# Minibinder mutants against a STAS domain-containing protein from Devosia

Target sequence: MDLDALEGVRETLIEACDIGAVSIDAGAVERVATNGLFLLLSAAESARAHAVSFAIHNPSSVLLAAIDRLGLAERFKGLI

Starting minibinder sequence: SNITINLPFAQPESPEEDEILKAMAKILKGPGKSKKEDKKRIKKLIKLTKKYVKDKKVEKLLKELKKNADDPDKVVKTLLKIFLRVDKIFLANN

This is the structural model for those sequences.
Amino acid sequence: MDLDALEGVRETLIEACDIGAVSIDAGAVERVATNGLFLLLSAAESARAHAVSFAIHNPSSVLLAAIDRLGLAERFKGLI
Amino acid sequence: SNITINLPFAQPESPEEDEILKAMAKILKGPGKSKKEDKKRIKKLIKLTKKYVKDKKVEKLLKELKKNADDPDKVVKTLLKIFLRVDKIFLANN
């Protein structure tokens, strides 16, 4: 388990929503864990709360499949 | 945009966290067949989270979730706050 990489991304996303617009490039995503999906949703909600734009660009087929498998497509609508 | 983040990752969570997150996903999918079923999903999440996580901030958020169970927007917001704290706890313990 790569705690440093995931924790670093988590901290960057949450802090970014405090200062400015967030743009996520998901084109290199080859594997998605459920907590990764929830991290994206949490960052989007934080951005909404701070009136900061949030967008996911170039979602990989793996990311899209994971979203659908968990039934979260509606929650990601407007983010992608 | 001020910040661009590339997402090259996916790390599996522990089986305990995975169980909690799947219960959260069922709530996030949207309304069930009835309000009784929706509240049952929230009760299950609370019980499951308390089983694996002993944390005062999480406990306060779980009480807030239960109190606002009839407000879908508040449920989503509170649930995602619970996720952030729970995930941080699990990552710190691994």

All structures and binding effects reported here were predicted by computation rather than measured in a laboratory.

## 1. Pro12→Lys and Glu13→Ile

The starting binder served as the first template. In the loop after its first strand, Pro12 grazed target Arg31 and Ala33, while Glu13 lay against and hydrogen-bonded to target Thr34 and Asn35. The double mutant ranked better and became the template.

Lys12 made no steady contact, and Ile13 packed against target Ala33, Thr34 and Asn35. A nonpolar side chain may cover this patch at less cost than a charged one that must shed water, although removing the proline could also have helped.

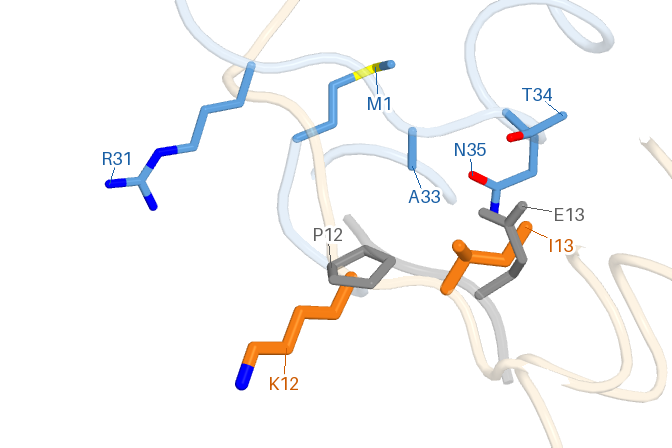
Glu13→Ile and Pro12→Lys near target Ala33, Thr34 and Asn35, with old side chains gray, new ones orange and target residues blue. These views use one predicted model apiece and draw its polar contacts as dashes; the text goes by what most predictions agree on, which may be fewer bonds.

## 2. Thr4→Glu and Lys22→Arg

Thr4, on the binder's first strand, brushed target Ser23, and Lys22, in helix 1, rested on target Leu70. Predicted affinity increased, and both mutations were carried forward.

The new side chains kept the same partners, so their contacts did not explain the gain. Elsewhere, binder Gln11 gained a backbone hydrogen bond to target Arg31 and packed against target Val32, suggesting a better-seated loop.

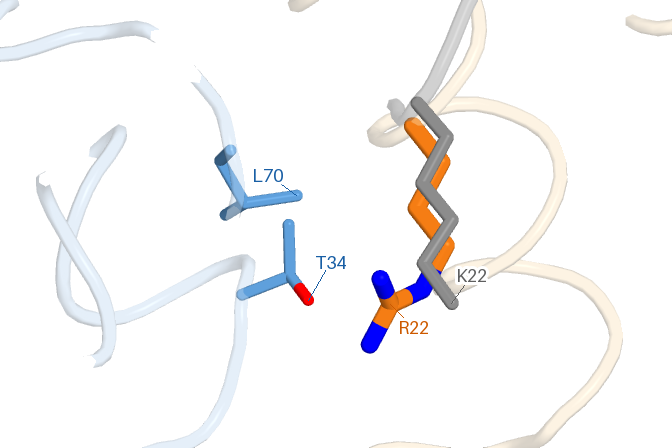
Lys22→Arg beside target Thr34 and Leu70.

## 3. Lys29→Tyr and Phe83→Tyr

Lys29 in binder helix 1 touched target Gly71, and Phe83 in helix 4 sat among target Asn35, Phe38, Leu39 and Ser42. The pair was predicted to destabilize the complex severely, and the template was kept.

The mutant could not be placed on the target with confidence. A hydroxyl added at the largely nonpolar site of Phe83 might be hard to accommodate, but either tyrosine could have been responsible.

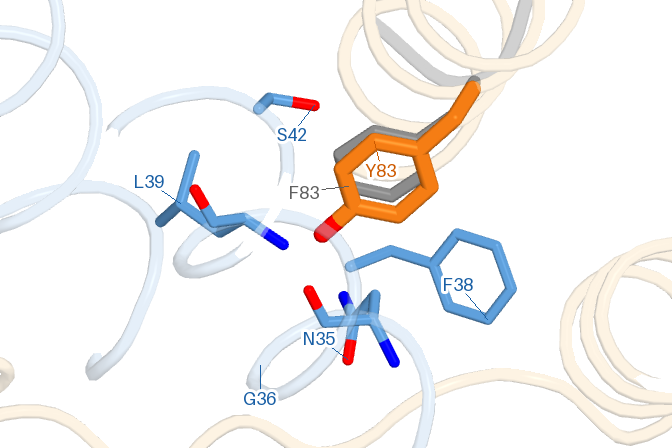
Phe83→Tyr, laid onto the template's pose, among target Asn35, Phe38, Leu39 and Ser42.

## 4. Gln11→His and Val76→Asn

Gln11 in the binder loop packed against target Leu6, Val32 and Ala33 and hydrogen-bonded to the backbone of Arg31 and Ala33. Binder Val76, in helix 4, just reached target Arg75. This mutant ranked worse and was set aside.

Asn76 remained peripheral, whereas His11 only skimmed target Asp2, Arg31 and Ala33, and binder Leu7 lost target Ala26 and Val29. A loosened loop was the likelier cause, though the mutations were not separated.

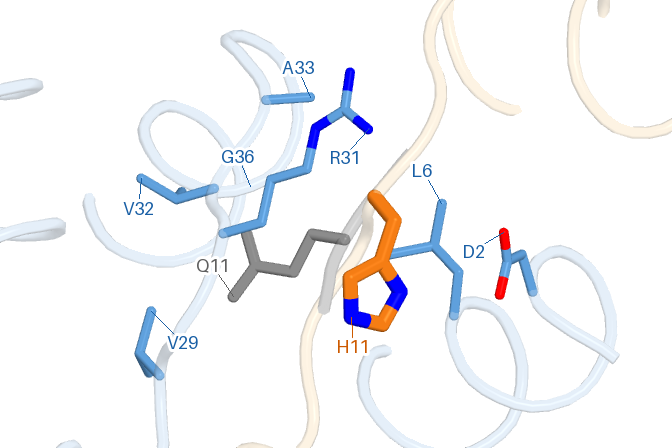
Gln11→His near target Asp2, Leu6, Arg31, Val32 and Ala33.

## 5. Gln11→Trp

Binder Gln11, which held the loop against target Leu6 and the Arg31–Ala33 segment, was mutated alone. The change was predicted to stabilize the complex, and this mutant became the template.

Trp11 kept the backbone hydrogen bond to target Arg31 and the packing against Leu6, Val32 and Ala33, while also reaching Val29, Gly36, Leu37 and Leu63. Its large indole ring probably filled a hydrophobic pocket that glutamine had left partly empty.

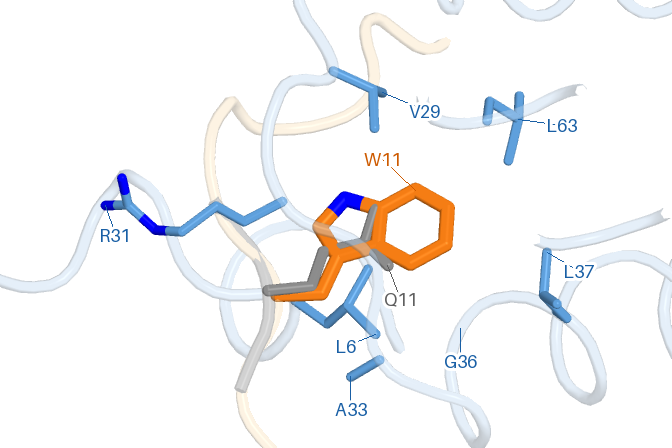
Gln11→Trp among target Leu6, Val29, Ala33, Gly36, Leu37 and Leu63.

## 6. Leu21→Val and Asp87→Trp

Leu21 in binder helix 1 covered target Thr34, Asn35 and Phe38. Asp87 in helix 4 formed a salt bridge with target Arg10 and a hydrogen bond with Asn35. Predicted affinity fell sharply, so neither mutation was kept.

Val21 no longer reached target Asn35. Trp87 packed against target Leu6, Arg10, Asn35 and Leu39 but made neither polar interaction. The added bulk apparently could not make up for the lost charge pairing, the shorter side chain at 21, or both.

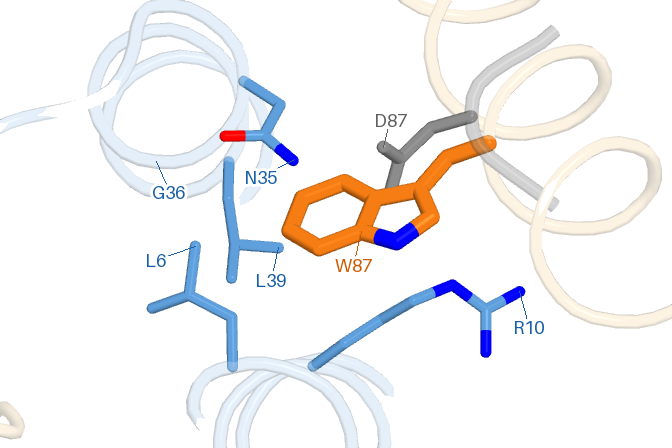
Asp87→Trp beside target Leu6, Arg10, Asn35 and Leu39.

## 7. Ala10→Glu and Trp11→Tyr

In the binder loop, Ala10 lay against target Arg31, and Trp11 occupied the pocket reaching to target Leu37 and Leu63. The mutant ranked far below the template and was dropped.

Glu10 gained a salt bridge with target Arg31. Tyr11, however, touched only target Leu6, Asn35 and Gly36 and lost the backbone hydrogen bond to Arg31. Vacating the pocket probably cost more than the new ion pair returned.

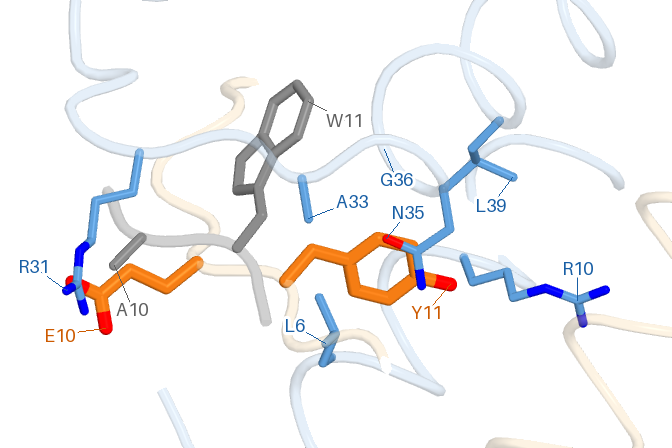
Trp11→Tyr and Ala10→Glu near target Leu6, Arg31, Asn35 and Gly36.

## 8. Glu4→Ser and Leu28→Tyr

Binder Glu4 was in marginal contact with target Ser23. Leu28 in helix 1 packed against target Phe38 and Leu72, with a backbone hydrogen bond to Arg75. Predicted affinity was essentially unchanged, and the template stayed.

Ser4 remained marginal, while Tyr28 preserved the leucine's interactions and added packing against target Leu41 and Arg75. The site seemed to have room for an aromatic ring, though the extra contact brought no evident benefit.

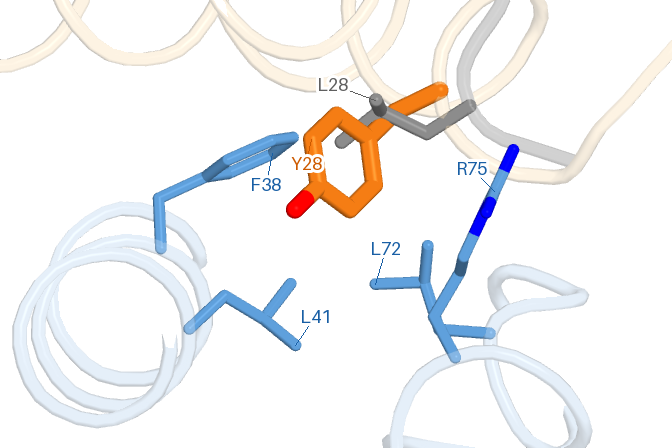
Leu28→Tyr among target Phe38, Leu41, Leu72 and Arg75.

## 9. Asn2→Asp and Phe83→Ile

Asn2 on the binder strand grazed target Ala21, and binder Phe83 packed against target Asn35, Phe38 and Leu39. Together the mutations were predicted to destabilize the complex strongly, and they were discarded.

Asp2 stayed at the fringe, but Ile83 retained only target Phe38. Taken with mutant 3, this suggested that the site needs the reach of a phenyl ring without an added hydroxyl, although neither mutant changed position 83 alone.

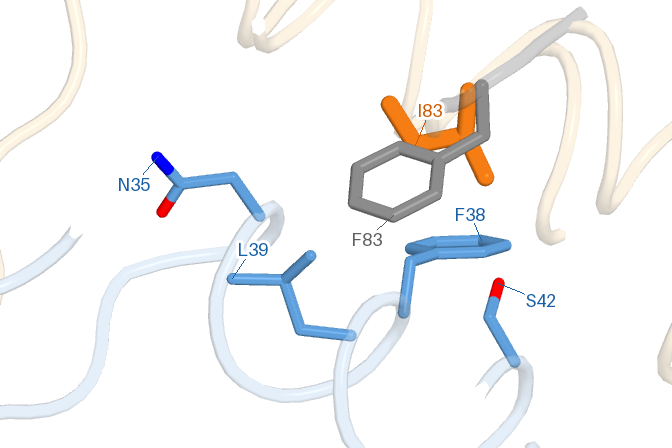
Phe83→Ile beside target Asn35, Phe38 and Leu39.

## 10. Leu28→Ile and Lys29→Ile

These neighbors in binder helix 1 touched the target at Phe38, Leu72 and Arg75 (Leu28) and at Gly71 (Lys29). The mutant ranked much worse and was not adopted.

Ile29 still met target Gly71. Ile28 packed against target Phe38 and Arg75 but lost Leu72 and the backbone hydrogen bond, and binder Ala25 also lost Leu72. Since tyrosine had been tolerated at 28, branching next to the backbone was a more plausible problem than size.

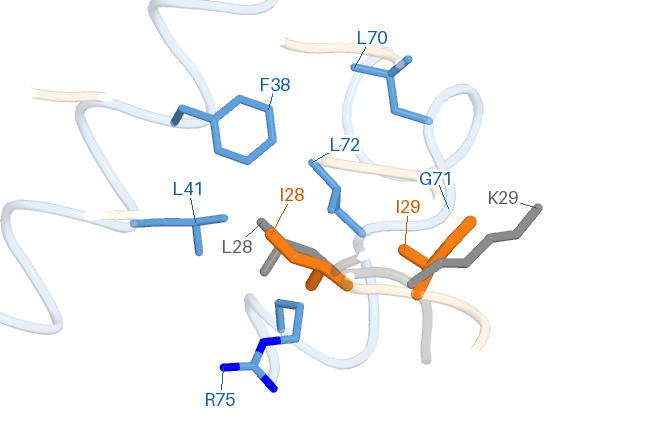
Leu28→Ile and Lys29→Ile near target Phe38, Gly71, Leu72 and Arg75.

## 11. Ile5→Val and Leu21→Ala

Binder Ile5 paired through its backbone with target Ser23 and Asp25, and its side chain packed against Val9, Thr12, Leu13 and Ile24. Binder Leu21 lay over target Thr34, Asn35 and Phe38. Predicted affinity decreased, leaving the template in place.

Val5 maintained the strand pairing but lost target Thr12 and Leu13, and binder Ala21 lost target Asn35. Both truncations probably left surface less well covered.

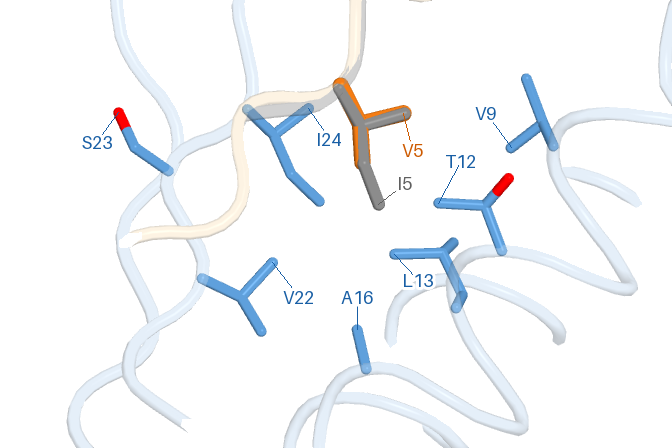
Ile5→Val among target Val9, Thr12, Leu13 and Ile24.

## 12. Glu17→Asp and Leu91→Ile

Glu17 in binder helix 1 brushed target Asn35, and Leu91 in helix 4 rested against target Glu7. A large drop in predicted affinity followed, and the mutant was rejected.

Asp17 had no steady partner, and Ile91 still touched target Glu7. These small differences did not explain the size of the loss. Both new residues favor helices less than those they replaced, which may have contributed.

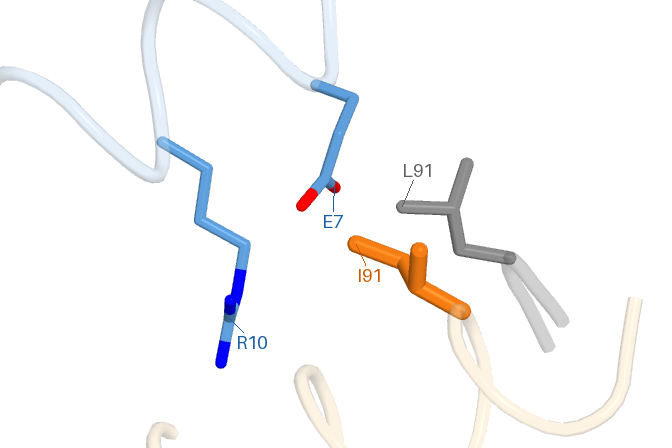
Leu91→Ile beside target Glu7 and Arg10.

## 13. Asn6→Asp and Asp18→Met

Asn6 on the binder strand lay just within reach of target Val9 and Asp25, while Asp18 in helix 1 hydrogen-bonded to target Thr34. The mutant ranked far worse, and the template was retained.

Met18 touched target Thr34 without the hydrogen bond. Binder Asp6 and Glu4 both lay near target Asp25, and the strand lost backbone hydrogen bonds to target Ala21 and Ser23. Charge repulsion may have pried the strands apart, adding to any loss at position 18.

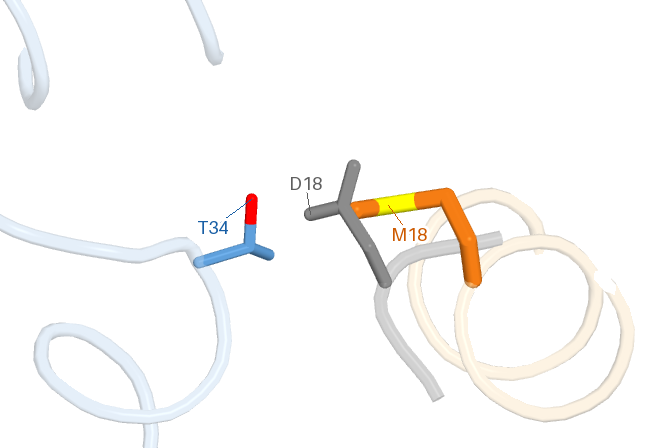
Asp18→Met beside target Thr34.

## 14. Glu4→Gln and Leu21→Gln

Binder Glu4 grazed target Ser23, and binder Leu21 packed against target Thr34, Asn35 and Phe38. The two glutamines were predicted to destabilize the complex markedly and were not carried forward.

Gln4 remained peripheral, Gln21 only skimmed target Asn35 and Phe38, and binder Leu7 lost its backbone hydrogen bond to target Asp25. Because position 4 had accepted serine, the likelier cause was a polar amide replacing leucine beside the target's Phe38 ring.

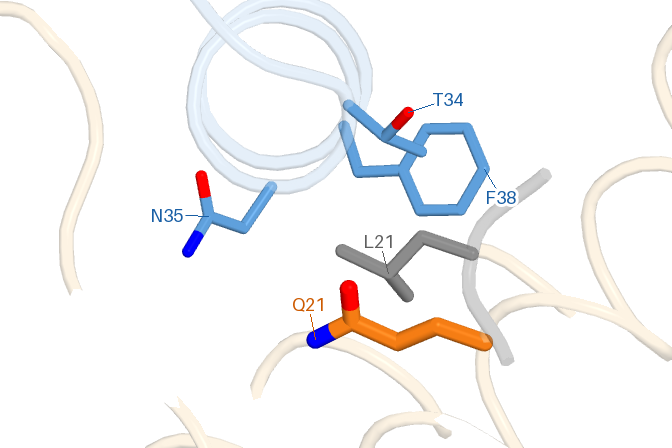
Leu21→Gln near target Thr34, Asn35 and Phe38.

## 15. Ile5→Arg and Leu21→Met

Binder Ile5 sat between the target's first helix and Ile24, and binder Leu21 spanned target Thr34, Asn35 and Phe38. Predicted affinity decreased greatly, so the template stood.

Arg5 kept the strand pairing and target Ile24 and hydrogen-bonded to the backbone of Gly8, but gave up Val9, Thr12 and Leu13. A charged group probably suited this hydrophobic groove poorly. Met21 may also have contributed, since it failed to pack against target Asn35, as had valine, alanine and glutamine.

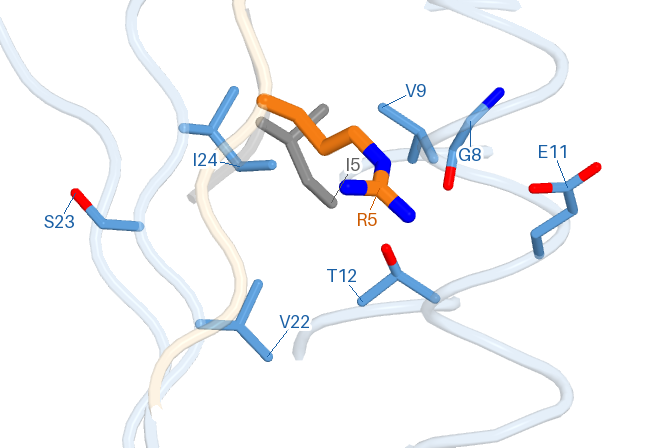
Ile5→Arg near target Gly8, Val9, Thr12 and Ile24.

## 16. Lys29→Ile and Val76→Phe

Binder Lys29 touched target Gly71, and binder Val76 made glancing contact with target Arg75. The mutant ranked about level with the template, which was kept.

Ile29 maintained its contact, and Phe76 packed against target Glu45 and Arg75 without a net gain. This pointed to Leu28→Ile as the main liability in mutant 10, unless Phe76 masked a cost of Ile29 here.

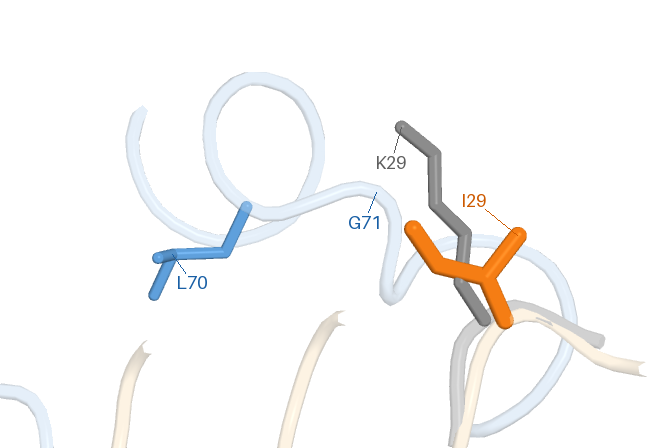
Lys29→Ile beside target Leu70 and Gly71.

## 17. Ala25→Pro

Ala25, within binder helix 1, fitted against target Phe38 and Leu72. This single mutation was predicted to destabilize the complex severely and was discarded.

No reliable binding arrangement emerged. Proline lacks the backbone amide hydrogen needed for helical hydrogen bonding, so it probably distorted the helix that presents binder Leu21, Met24 and Leu28 to target Phe38.

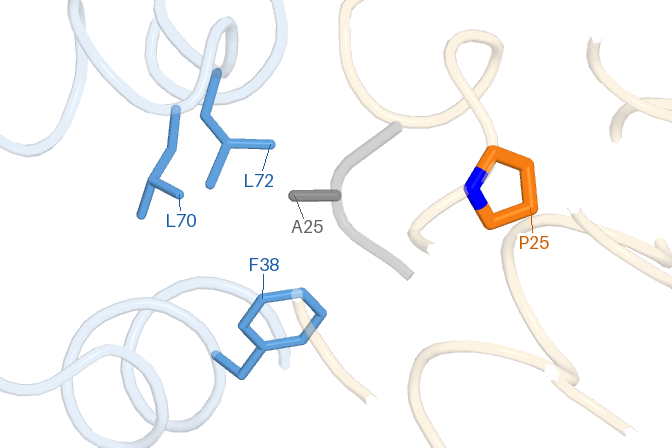
Ala25→Pro, laid onto the template's pose, near target Phe38, Leu70 and Leu72.

## 18. Ile5→Val and Ala25→Thr

Binder Ile5 packed against target Val9, Thr12, Leu13 and Ile24, and binder Ala25 against target Phe38 and Leu72. The mutant ranked far worse and was set aside.

Val5 preserved the strand pairing but packed only against target Leu13. Thr25 lost target Leu72 and merely brushed Thr34, Phe38 and Leu70. A branched, polar side chain may have been a poor fit for the snug site of alanine, compounding the thinner packing at position 5.

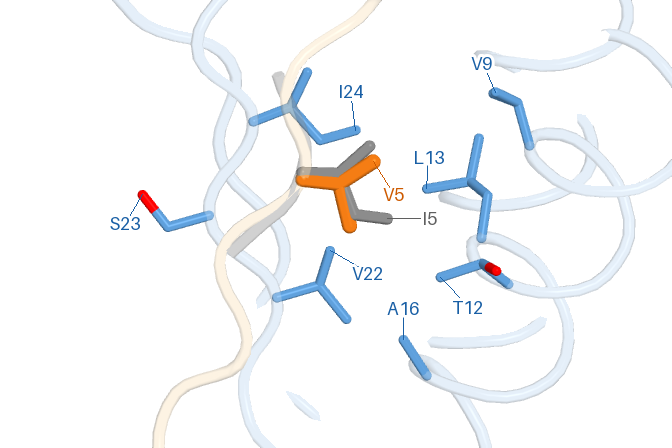
Ile5→Val near target Val9, Thr12, Leu13 and Ile24.

## 19. Ile3→Val and Trp11→Leu

Binder Ile3 touched target Ile19 and paired with the backbone of Ala21 and Ser23, while binder Trp11 filled the pocket lined by target Val29, Val32, Leu37 and Leu63. Predicted affinity decreased, and the template was unchanged.

Val3 kept its interactions and added target Ala16. Leu11 shifted to target Leu6, Asn35 and Leu39 and lost the backbone hydrogen bond to Arg31. As with histidine and tyrosine, the pocket went unfilled, suggesting that tryptophan's size and shape mattered beyond hydrophobicity alone.

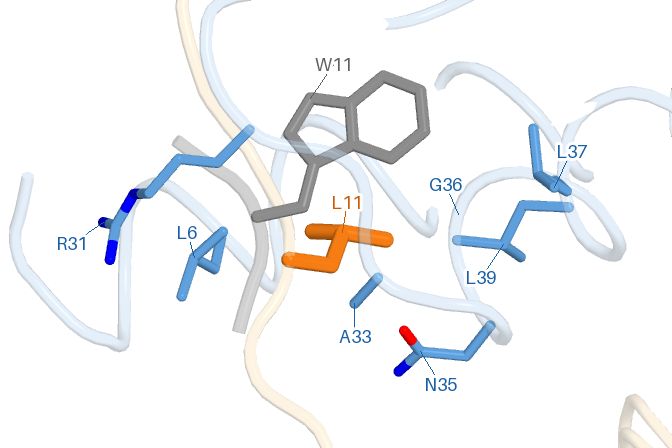
Trp11→Leu near target Leu6, Arg31, Asn35, Leu37 and Leu39.

## Final design and target preferences

The best design was mutant 5, which carried Thr4→Glu, Gln11→Trp, Pro12→Lys, Glu13→Ile and Lys22→Arg. It ranked far better than the starting binder, and its interface was predicted with confidence.

Final minibinder sequence: SNIEINLPFAWKISPEEDEILRAMAKILKGPGKSKKEDKKRIKKLIKLTKKYVKDKKVEKLLKELKKNADDPDKVVKTLLKIFLRVDKIFLANN

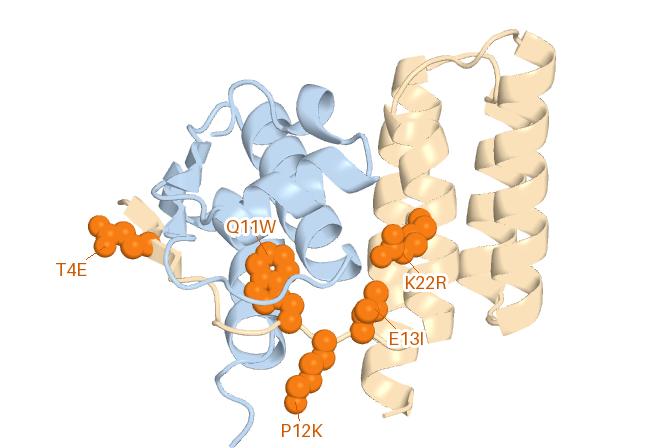
The whole final complex, with the target pale blue, the binder pale orange and side chains that differ from the start shown as orange spheres.

The predictions favored a binder strand paired with target Ala21, Ser23 and Asp25, with Ile5 and Leu7 supplying hydrophobic packing around target Ile24. In the following loop they favored tryptophan at 11, reaching target Leu37 and Leu63, the only gain isolated by a single mutation. Isoleucine at 13, over target Ala33 to Asn35, was favored together with Lys12.

Around target Phe38, the preferred binder residues were leucine at 21, a small alanine at 25, leucine or tyrosine at 28 and phenylalanine at 83. The favored designs also kept two polar anchors, binder Asp18 to target Thr34 and binder Asp87 to target Arg10 and Asn35. Binder positions 4, 29 and 76 appeared more permissive.

The predictions argued against proline within helix 1, smaller side chains at 11, shortened or polar replacements at 5, 21 and 83, branching next to the backbone at 25 and 28, and further negative charge near target Asp25. Apart from the proline, these cautions were inferred from paired mutations. New contacts generally did not improve the ranking when an existing hydrophobic or polar anchor was lost alongside them.